The target is a low molecular weight protein arginine phosphatase from Clostridia.

Target sequence: MKTILFVCTGNTCRSSMAEAILISILKENNAAEKIKVISAGTGAFSGDHASPNSIKVMEEKGIDISGHRSTLLSRELIDEAAIILTMTQNHKRNVLRLAPDAAEKVFTLKEFSYGDDVDLNERNDILDPFGHSIEVYKSCRDEIEEALRRAWEKRYFKFCVE

Starting minibinder: NEEEEIRKKKLVYYIRKFAEELGKEVPEDLEEKSEEELVKILAELLVDEPEQLLRIDADMVIQQKIAQVYEFLVERGVSSELYEEFKQ

In silico complex, binder last:
């Protein structure tokens, strides 16, 4: 069983939502037993809850992340992952700083999901919703879901479900 | 001005989280401080562990302020390698 690791900074907003959204997509497609999904933060304070706004906007999609606890990114988690999906290019650089040999399996979510034919390089990052209104959290949630559903529809996760 | 409010919220958040993790004391009235004061407080908090700056999500909103924290630390003798990460 292959592991997919989502990475943001705090592991309380973006990557916690991404983890739960992919798990939901896997369940919808009877694939939840084939892929392990985890998340971590490059600067996480381990054991923190998902942010209240993240919990609220995910609840609106019928997904419960109130049990989420943040995890600080480690070399061990990077080594476990078959694919590492970061929310931003800066997160990608931080992963590679910790584990330079992981370069072949680290992508931003946007570059993974939209491939080489995307003229979206100027919007390669999923912005940090922290400190912003709940509407920004909803937009962030939807941006993550759109990318993940596209990657699923394009079968970019297929080598993980073999 | 909205960006300033968000920057201050982020600075206050990280100051409190790092203070708790490092077992250090910080002023309780952080929300009343200016951004310049918060930058200095964060720099003093991290002077012995400057790599901790990499744990802060320095997006477009606070990137310049985090770079100012790093510049303050460089004046204290911290390695210039980290500086390049915060100038981007």
């Amino acid at each position: 069983m292959k592991t997919i690791l989502f990475v943001c900074t705090g592991n309380t907003c973006r990557s916690s939502m991404a983890e739960a959204i992919l798990i939901s997509i896997l369940k919808e497609n009877n694939a939840a037993e084939k892929i392990k999904v985890i998340s971590a933060g490059t600067g996480a304070f381990s054991g923190d809850h998902a942010s209240p706004n993240s919990i609220k906007v995910m609840e609106e999609k019928g997904i419960d992340i109130s049990g989420h606890r943040s995890t600080l990114l480690s070399r061990e988690l990077i080594d476990e992952a078959a694919i590492i999906l970061t929310m931003t290019q800066n997160h990608k650089r931080n992963v590679l700083r910790l584990a330079p040999d992981a370069a072949e399996k680290v992508f931003t979510l946007k570059e993974f999901s939209y491939g080489d034919d995307v003229d979206l390089n100027e919007r390669n990052d999923i912005l940090d919703p922290f400190g912003h209104s709940i509407e920004v959290y909803k937009s962030c949630r939807d941006e993550i879901e759109e990318a993940l559903r596209r990657a699923w529809e394009k079968r970019y996760f297929k080598f993980c479900v073999e | 001005n909205e960006e300033e409010e968000i920057r201050k919220k982020k600075l206050v958040y990280y100051i409190r989280k790092f203070a708790e993790e490092l077992g250090k004391e910080v002023p309780e009235d952080l929300e009343e401080k200016s951004e310049e004061e918060l930058v200095k407080i964060l720099a003093e908090l991290l002077v012995d562990e400057p790599e901790q700056l990499l744990r802060i999500d320095a997006d477009m909103v606070i990137q310049q302020k985090i770079a100012q924290v790093y510049e303050f630390l460089v004046e204290r003798g911290v390695s210039s390698e980290l500086y390049e990460e915060f100038k981007q």

All structures and changes in binding described here are computational predictions, not measurements.

Round 1 introduces F18L/R55L into the starting design. Both binder residues rest against target F45, and R55 also contacts target G43 and hydrogen-bonds to the backbone of A44. Predicted affinity falls sharply, and no reliable binding pose remains. Leucine offers neither an aromatic ring nor a side-chain hydrogen-bond donor, so either mutation could loosen the hold on this loop.

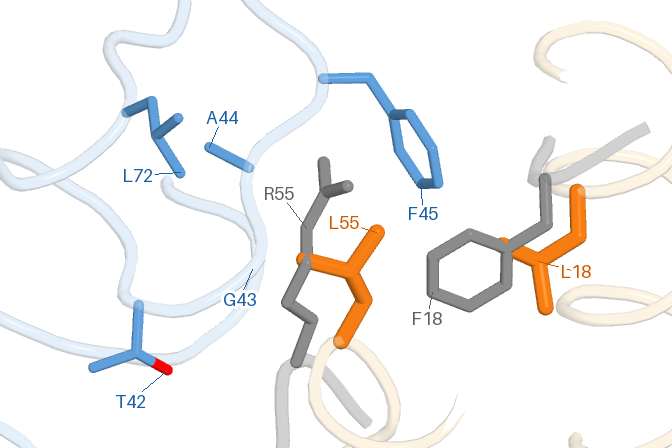
F18L/R55L near target G43, A44 and F45, with old side chains gray, new ones orange and target residues blue. In every panel, a dashed line is a polar contact in that particular model; a bond that most other predictions lack is treated as absent in the text.

Round 2 tries I6T/R55F, changing the binder's contact with target H132 and the arginine beside the target's G43–F45 loop. The variant ranks far worse than the starting design and cannot be placed with confidence. Phenylalanine keeps bulk but cannot donate arginine's hydrogen bond, while threonine offers H132 less nonpolar surface; both may contribute.

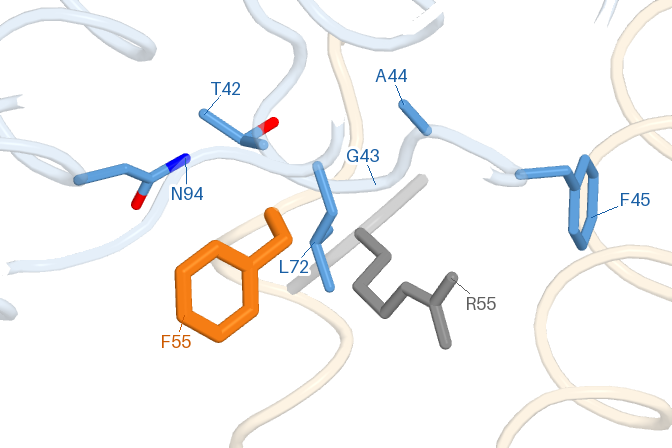
R55F beside the target's T42–F45 loop, L72 and N94.

In round 3, Y13L/E85Q alters a tyrosine lying against target F130 and a glutamate paired with target R97. Predicted affinity is about the same, so the starting design stays. Binder L13 still meets F130, Q85 only grazes R97, and binder Y14 loses contact with target F45. An aliphatic side chain seems adequate at position 13 here, and the salt bridge appears dispensable.

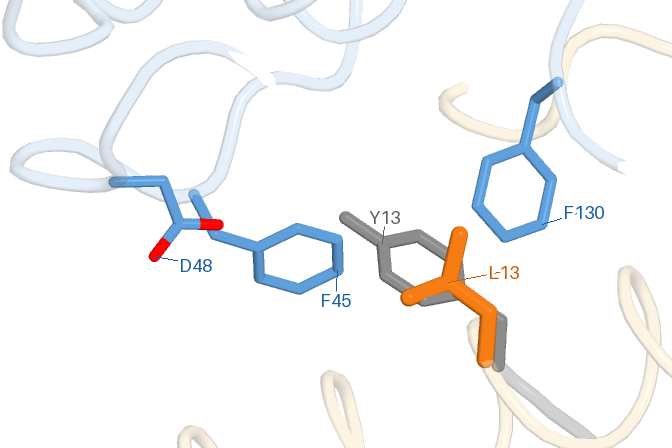
Y13L with target F45, D48 and F130.

Round 4 makes I6H/E21P in the binder's first helix, where I6 touches target H132 and E21 touches target F45. The modelled interface deteriorates greatly, leaving no dependable pose. Proline lacks the backbone amide hydrogen a helix needs and may distort this one, although the more polar histidine could share the blame.

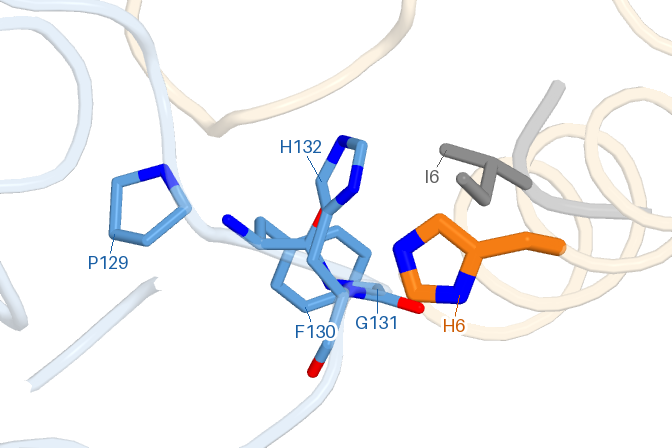
I6H, overlaid on the earlier pose, near target P129–H132.

Round 5 tests E21D/R55D at two positions that contact target F45, with R55 also bonded to target A44. This pair comes out far behind in the prediction, and its placement is uncertain. Aspartate shortens both side chains and cannot donate a hydrogen bond to a backbone carbonyl, so lost reach and the charge reversal at 55 are plausible causes.

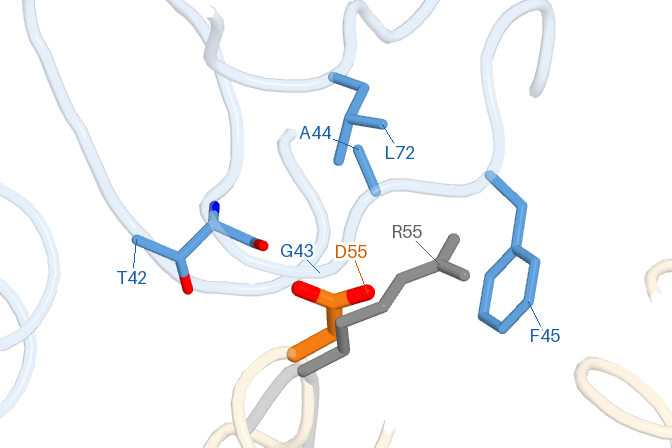
R55D, overlaid on the earlier pose, beside target T42–F45 and L72.

Round 6 brings K10P/F18M. Binder K10 forms a salt bridge with target D128 and leans on F130, while binder F18 meets target F45. Predicted affinity is much lower, with no credible pose. The proline removes a charge pair and probably disturbs the first helix, but its effect cannot be separated from the loss of the ring at 18.

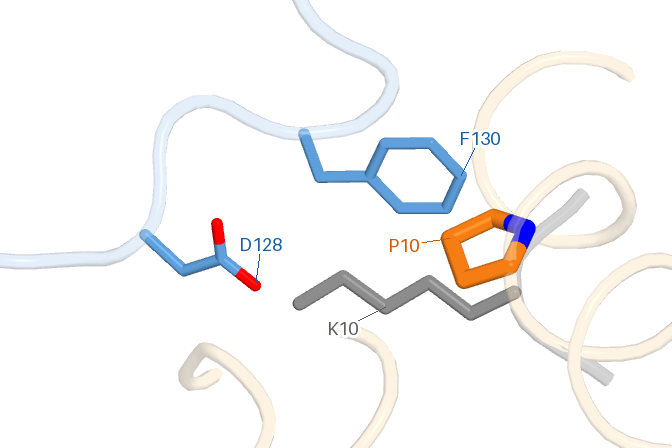
K10P with target D128 and F130.

Round 7 applies M60S/Q68E, in a binder loop and the fourth helix respectively; neither original residue has a consistent target contact. The variant ranks better and becomes the best design so far. The new residues make no lasting contact either, and binder Y14 no longer lies against target F45. The contacts do not explain the gain.

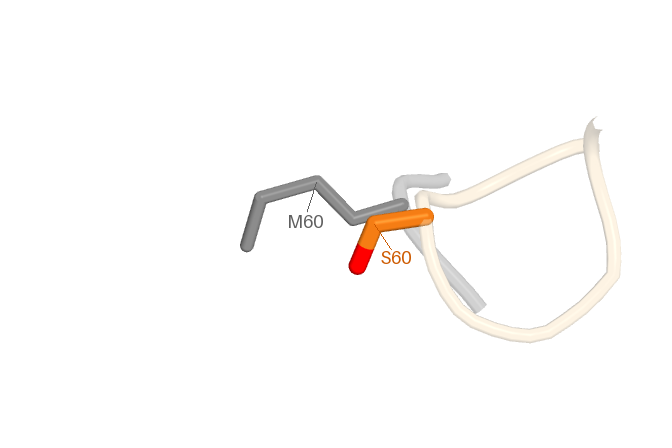
M60S, with no target residue close enough to be drawn.

Round 8 adds K10V/D57Q to that design. K10 engages target D128 and F130. Binder D57, in the third helix, hydrogen-bonds to target T9 and pairs with target R14, but also sits near the like charge of D128. Predicted affinity falls steeply, and no pose is trustworthy. Valine cannot replace the lysine's salt bridge and suits helices poorly, which may account for this, though D57Q could contribute.

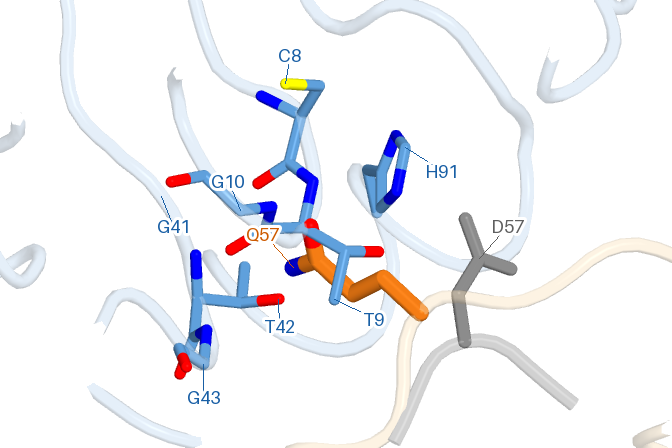
D57Q, overlaid on the earlier pose, near target C8–G10, G41–G43 and H91.

Round 9 changes the same aspartate, the partner of target T9 and R14, through D57I/F72R; binder F72, in the fourth helix, has no regular target contact. The modelled interface improves, and both mutations are carried forward. I57 only brushes target N94, and R72 makes no persistent contact. Binder Y14 regains target F45, while R55 trades its packing against target G43 and F45 for hydrogen bonds from its own backbone to T42 and G43. Removing an acid near target D128 may allow a better fit, but neither mutation is tested alone.

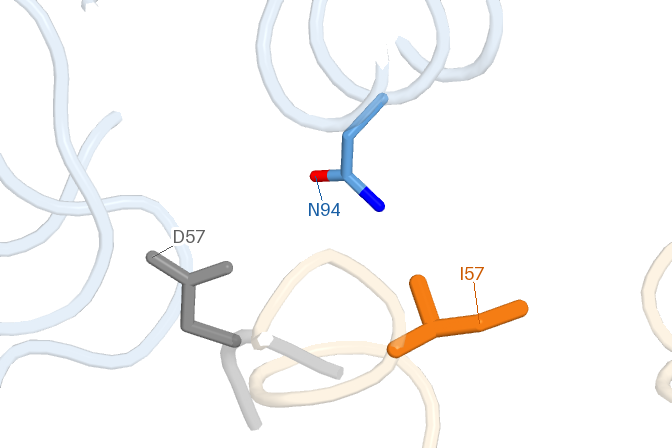
D57I near target N94, with the old binder overlaid on the new pose.

Round 10 tries I6W/I57V. I6 now lies against target G131 and H132, and I57 lightly touches target N94. The variant ranks far below the best design so far and has no reliable pose. Tryptophan may be too large to sit against this target loop, although valine's weaker helix preference could also matter.

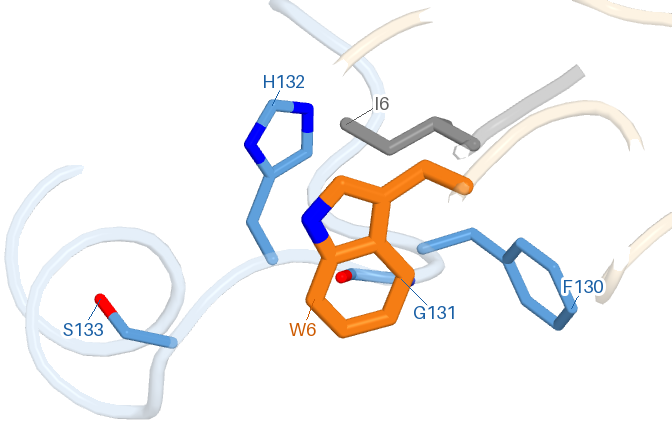
I6W, overlaid on the earlier pose, beside target F130–S133.

Round 11 makes the single mutation R55K. The arginine bonds through its backbone to target T42 and G43, and through its side chain to the backbone of A44. Predicted affinity is far lower. Lysine rests on target G43 and F45 but keeps none of those bonds, and binder E85 loses target R97. New hydrogen bonds from binder K9 to target G131 and binder A58 to target N90 do not compensate. Positive charge alone is evidently insufficient; the reach and geometry of the guanidinium group probably matter.

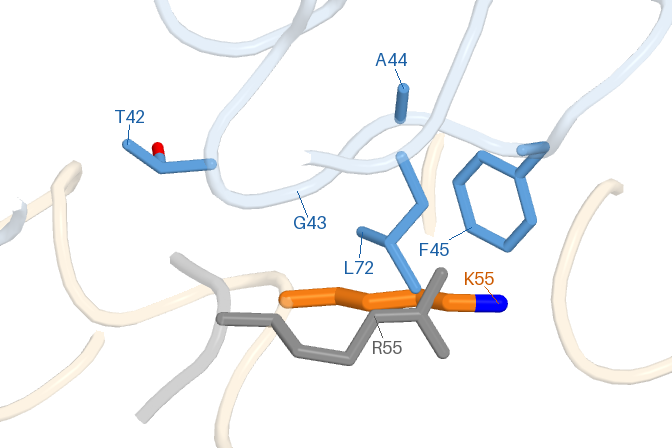
R55K beside target T42–F45 and L72.

In round 12, L54S/Q64E replaces a third-helix leucine that skims target N94 and R97 and a fourth-helix glutamine with no stable contact. The ranking is essentially unchanged, and the pair is not kept. S54 retains only a faint contact with N94, and E64 gains none. The leucine side chain seems to contribute little at this stage.

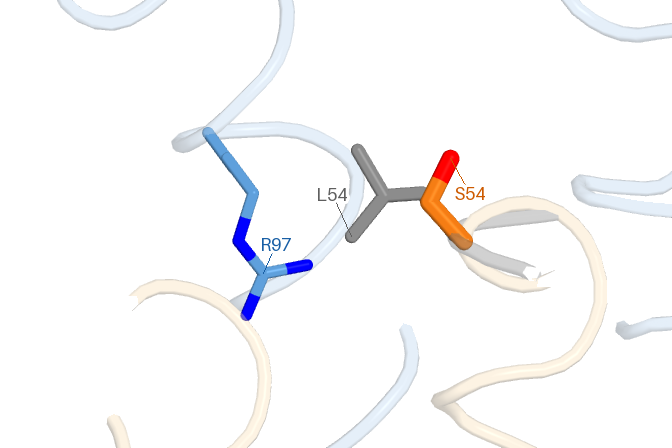
L54S with target R97.

Round 13 combines R55Y/D59N, changing the arginine bonded to target T42–A44 and a loop aspartate close to target D128. The modelled interface deteriorates severely, and the binder cannot be confidently positioned. Neutralizing D59 might be expected to ease repulsion, so, given R55K, loss of the arginine is the likelier cause.

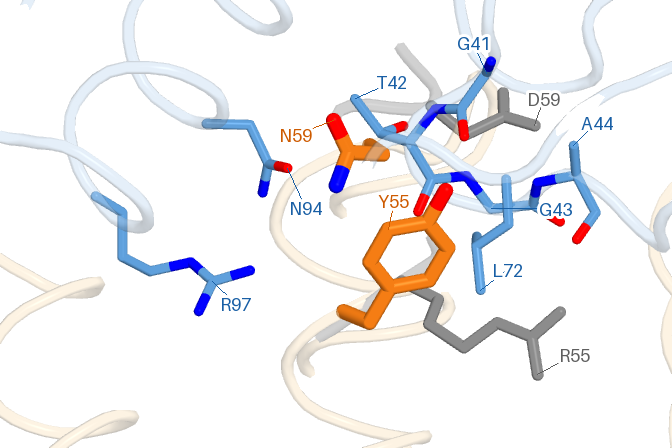
R55Y/D59N, overlaid on the earlier pose, with target G41–A44, L72, N94 and R97.

Round 14 tests V61Q, at a binder loop residue that rests against target D128. Predicted affinity rises, and the mutation joins the best design so far. Q61 keeps that contact and adds hydrogen bonds to the backbone of target D128 and F130, while binder R55 again packs against target G43. The longer, polar side chain probably satisfies backbone groups that valine cannot bond to.

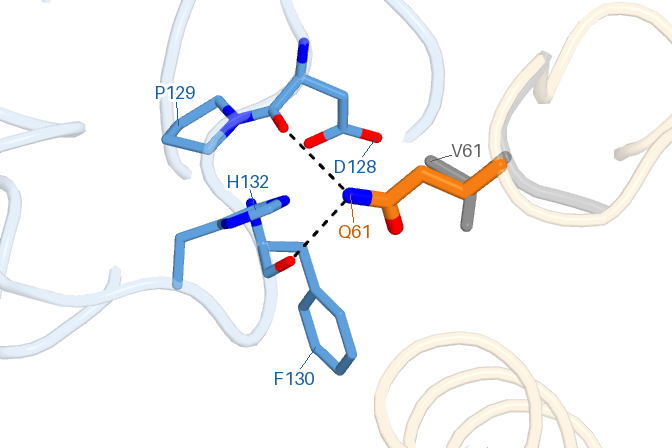
V61Q with target D128, P129, F130 and H132.

Round 15 introduces Y13L/Y70F. Y13 contacts target F130, whereas Y70, in the binder's fourth helix, has no consistent target partner. The variant comes out far behind in the prediction, without a dependable pose. Because Y13L is tolerated in round 3, the Y70 hydroxyl may support the binder's fold; alternatively, the ring at 13 may matter more after the intervening mutations.

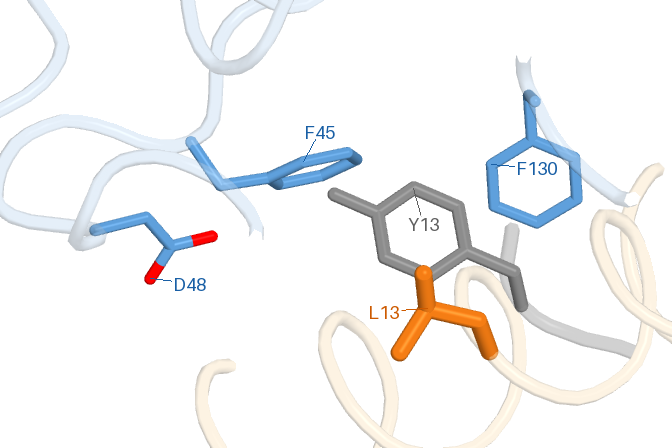
Y13L, overlaid on the earlier pose, with target F45, D48 and F130.

Round 16 makes E49H, at a binder loop position with no sustained target contact. Predicted affinity holds about level, and the mutation is not retained. Histidine likewise finds no partner, consistent with a position outside the interface.

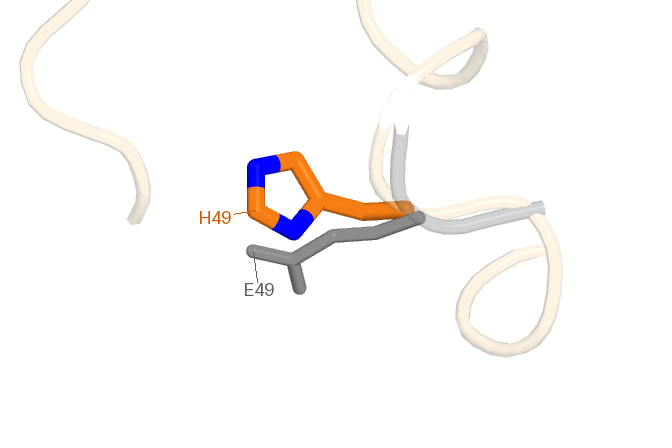
E49H, with no target residue close enough to be drawn.

The best design overall is that of round 14, which carries D57I/M60S/V61Q/Q68E/F72R, ranks far better than the start and has a confidently predicted interface.

Final sequence: NEEEEIRKKKLVYYIRKFAEELGKEVPEDLEEKSEEELVKILAELLVDEPEQLLRIIADSQIQQKIAEVYERLVERGVSSELYEEFKQ

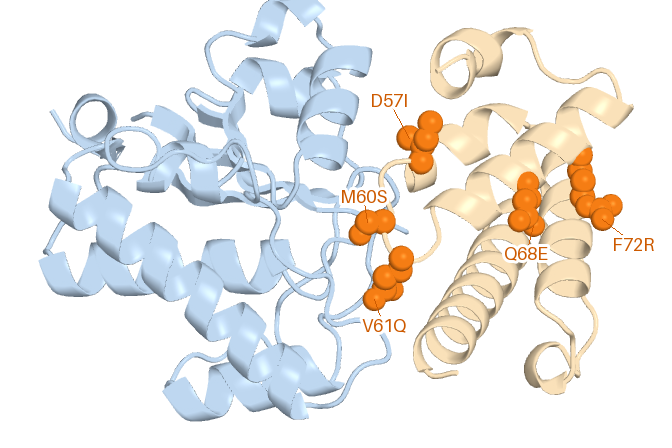
The final complex, with the target pale blue, the binder pale orange and side chains that differ from the start as orange spheres.

The predictions favor a binder that holds two target loops. At the target's T42–F45 loop, they favor arginine at binder position 55, whose hydrogen bonds even lysine fails to keep, while binder Y14, K17, F18 and E21 surround F45 and K17 pairs with target D48. At the target's D128–H132 loop, the clearest preference is for glutamine at binder position 61, bonding to the backbone. Paired mutations suggest, less firmly, keeping lysine at 10 for D128, a moderately sized nonpolar residue at 6 for H132, and a hydrophobic side chain at 13 for F130, with tyrosine the safer choice.

Binder position 57 need not be acidic, as isoleucine there is favored together with R72. Binder positions 54 and 85, near target N94 and R97, appear tolerant, and S60/E68 helps for reasons the contacts do not reveal. The predictions argue most strongly against replacing R55, and more tentatively against proline in the first helix, polar or very bulky residues at 6, and changes to F18 or Y70.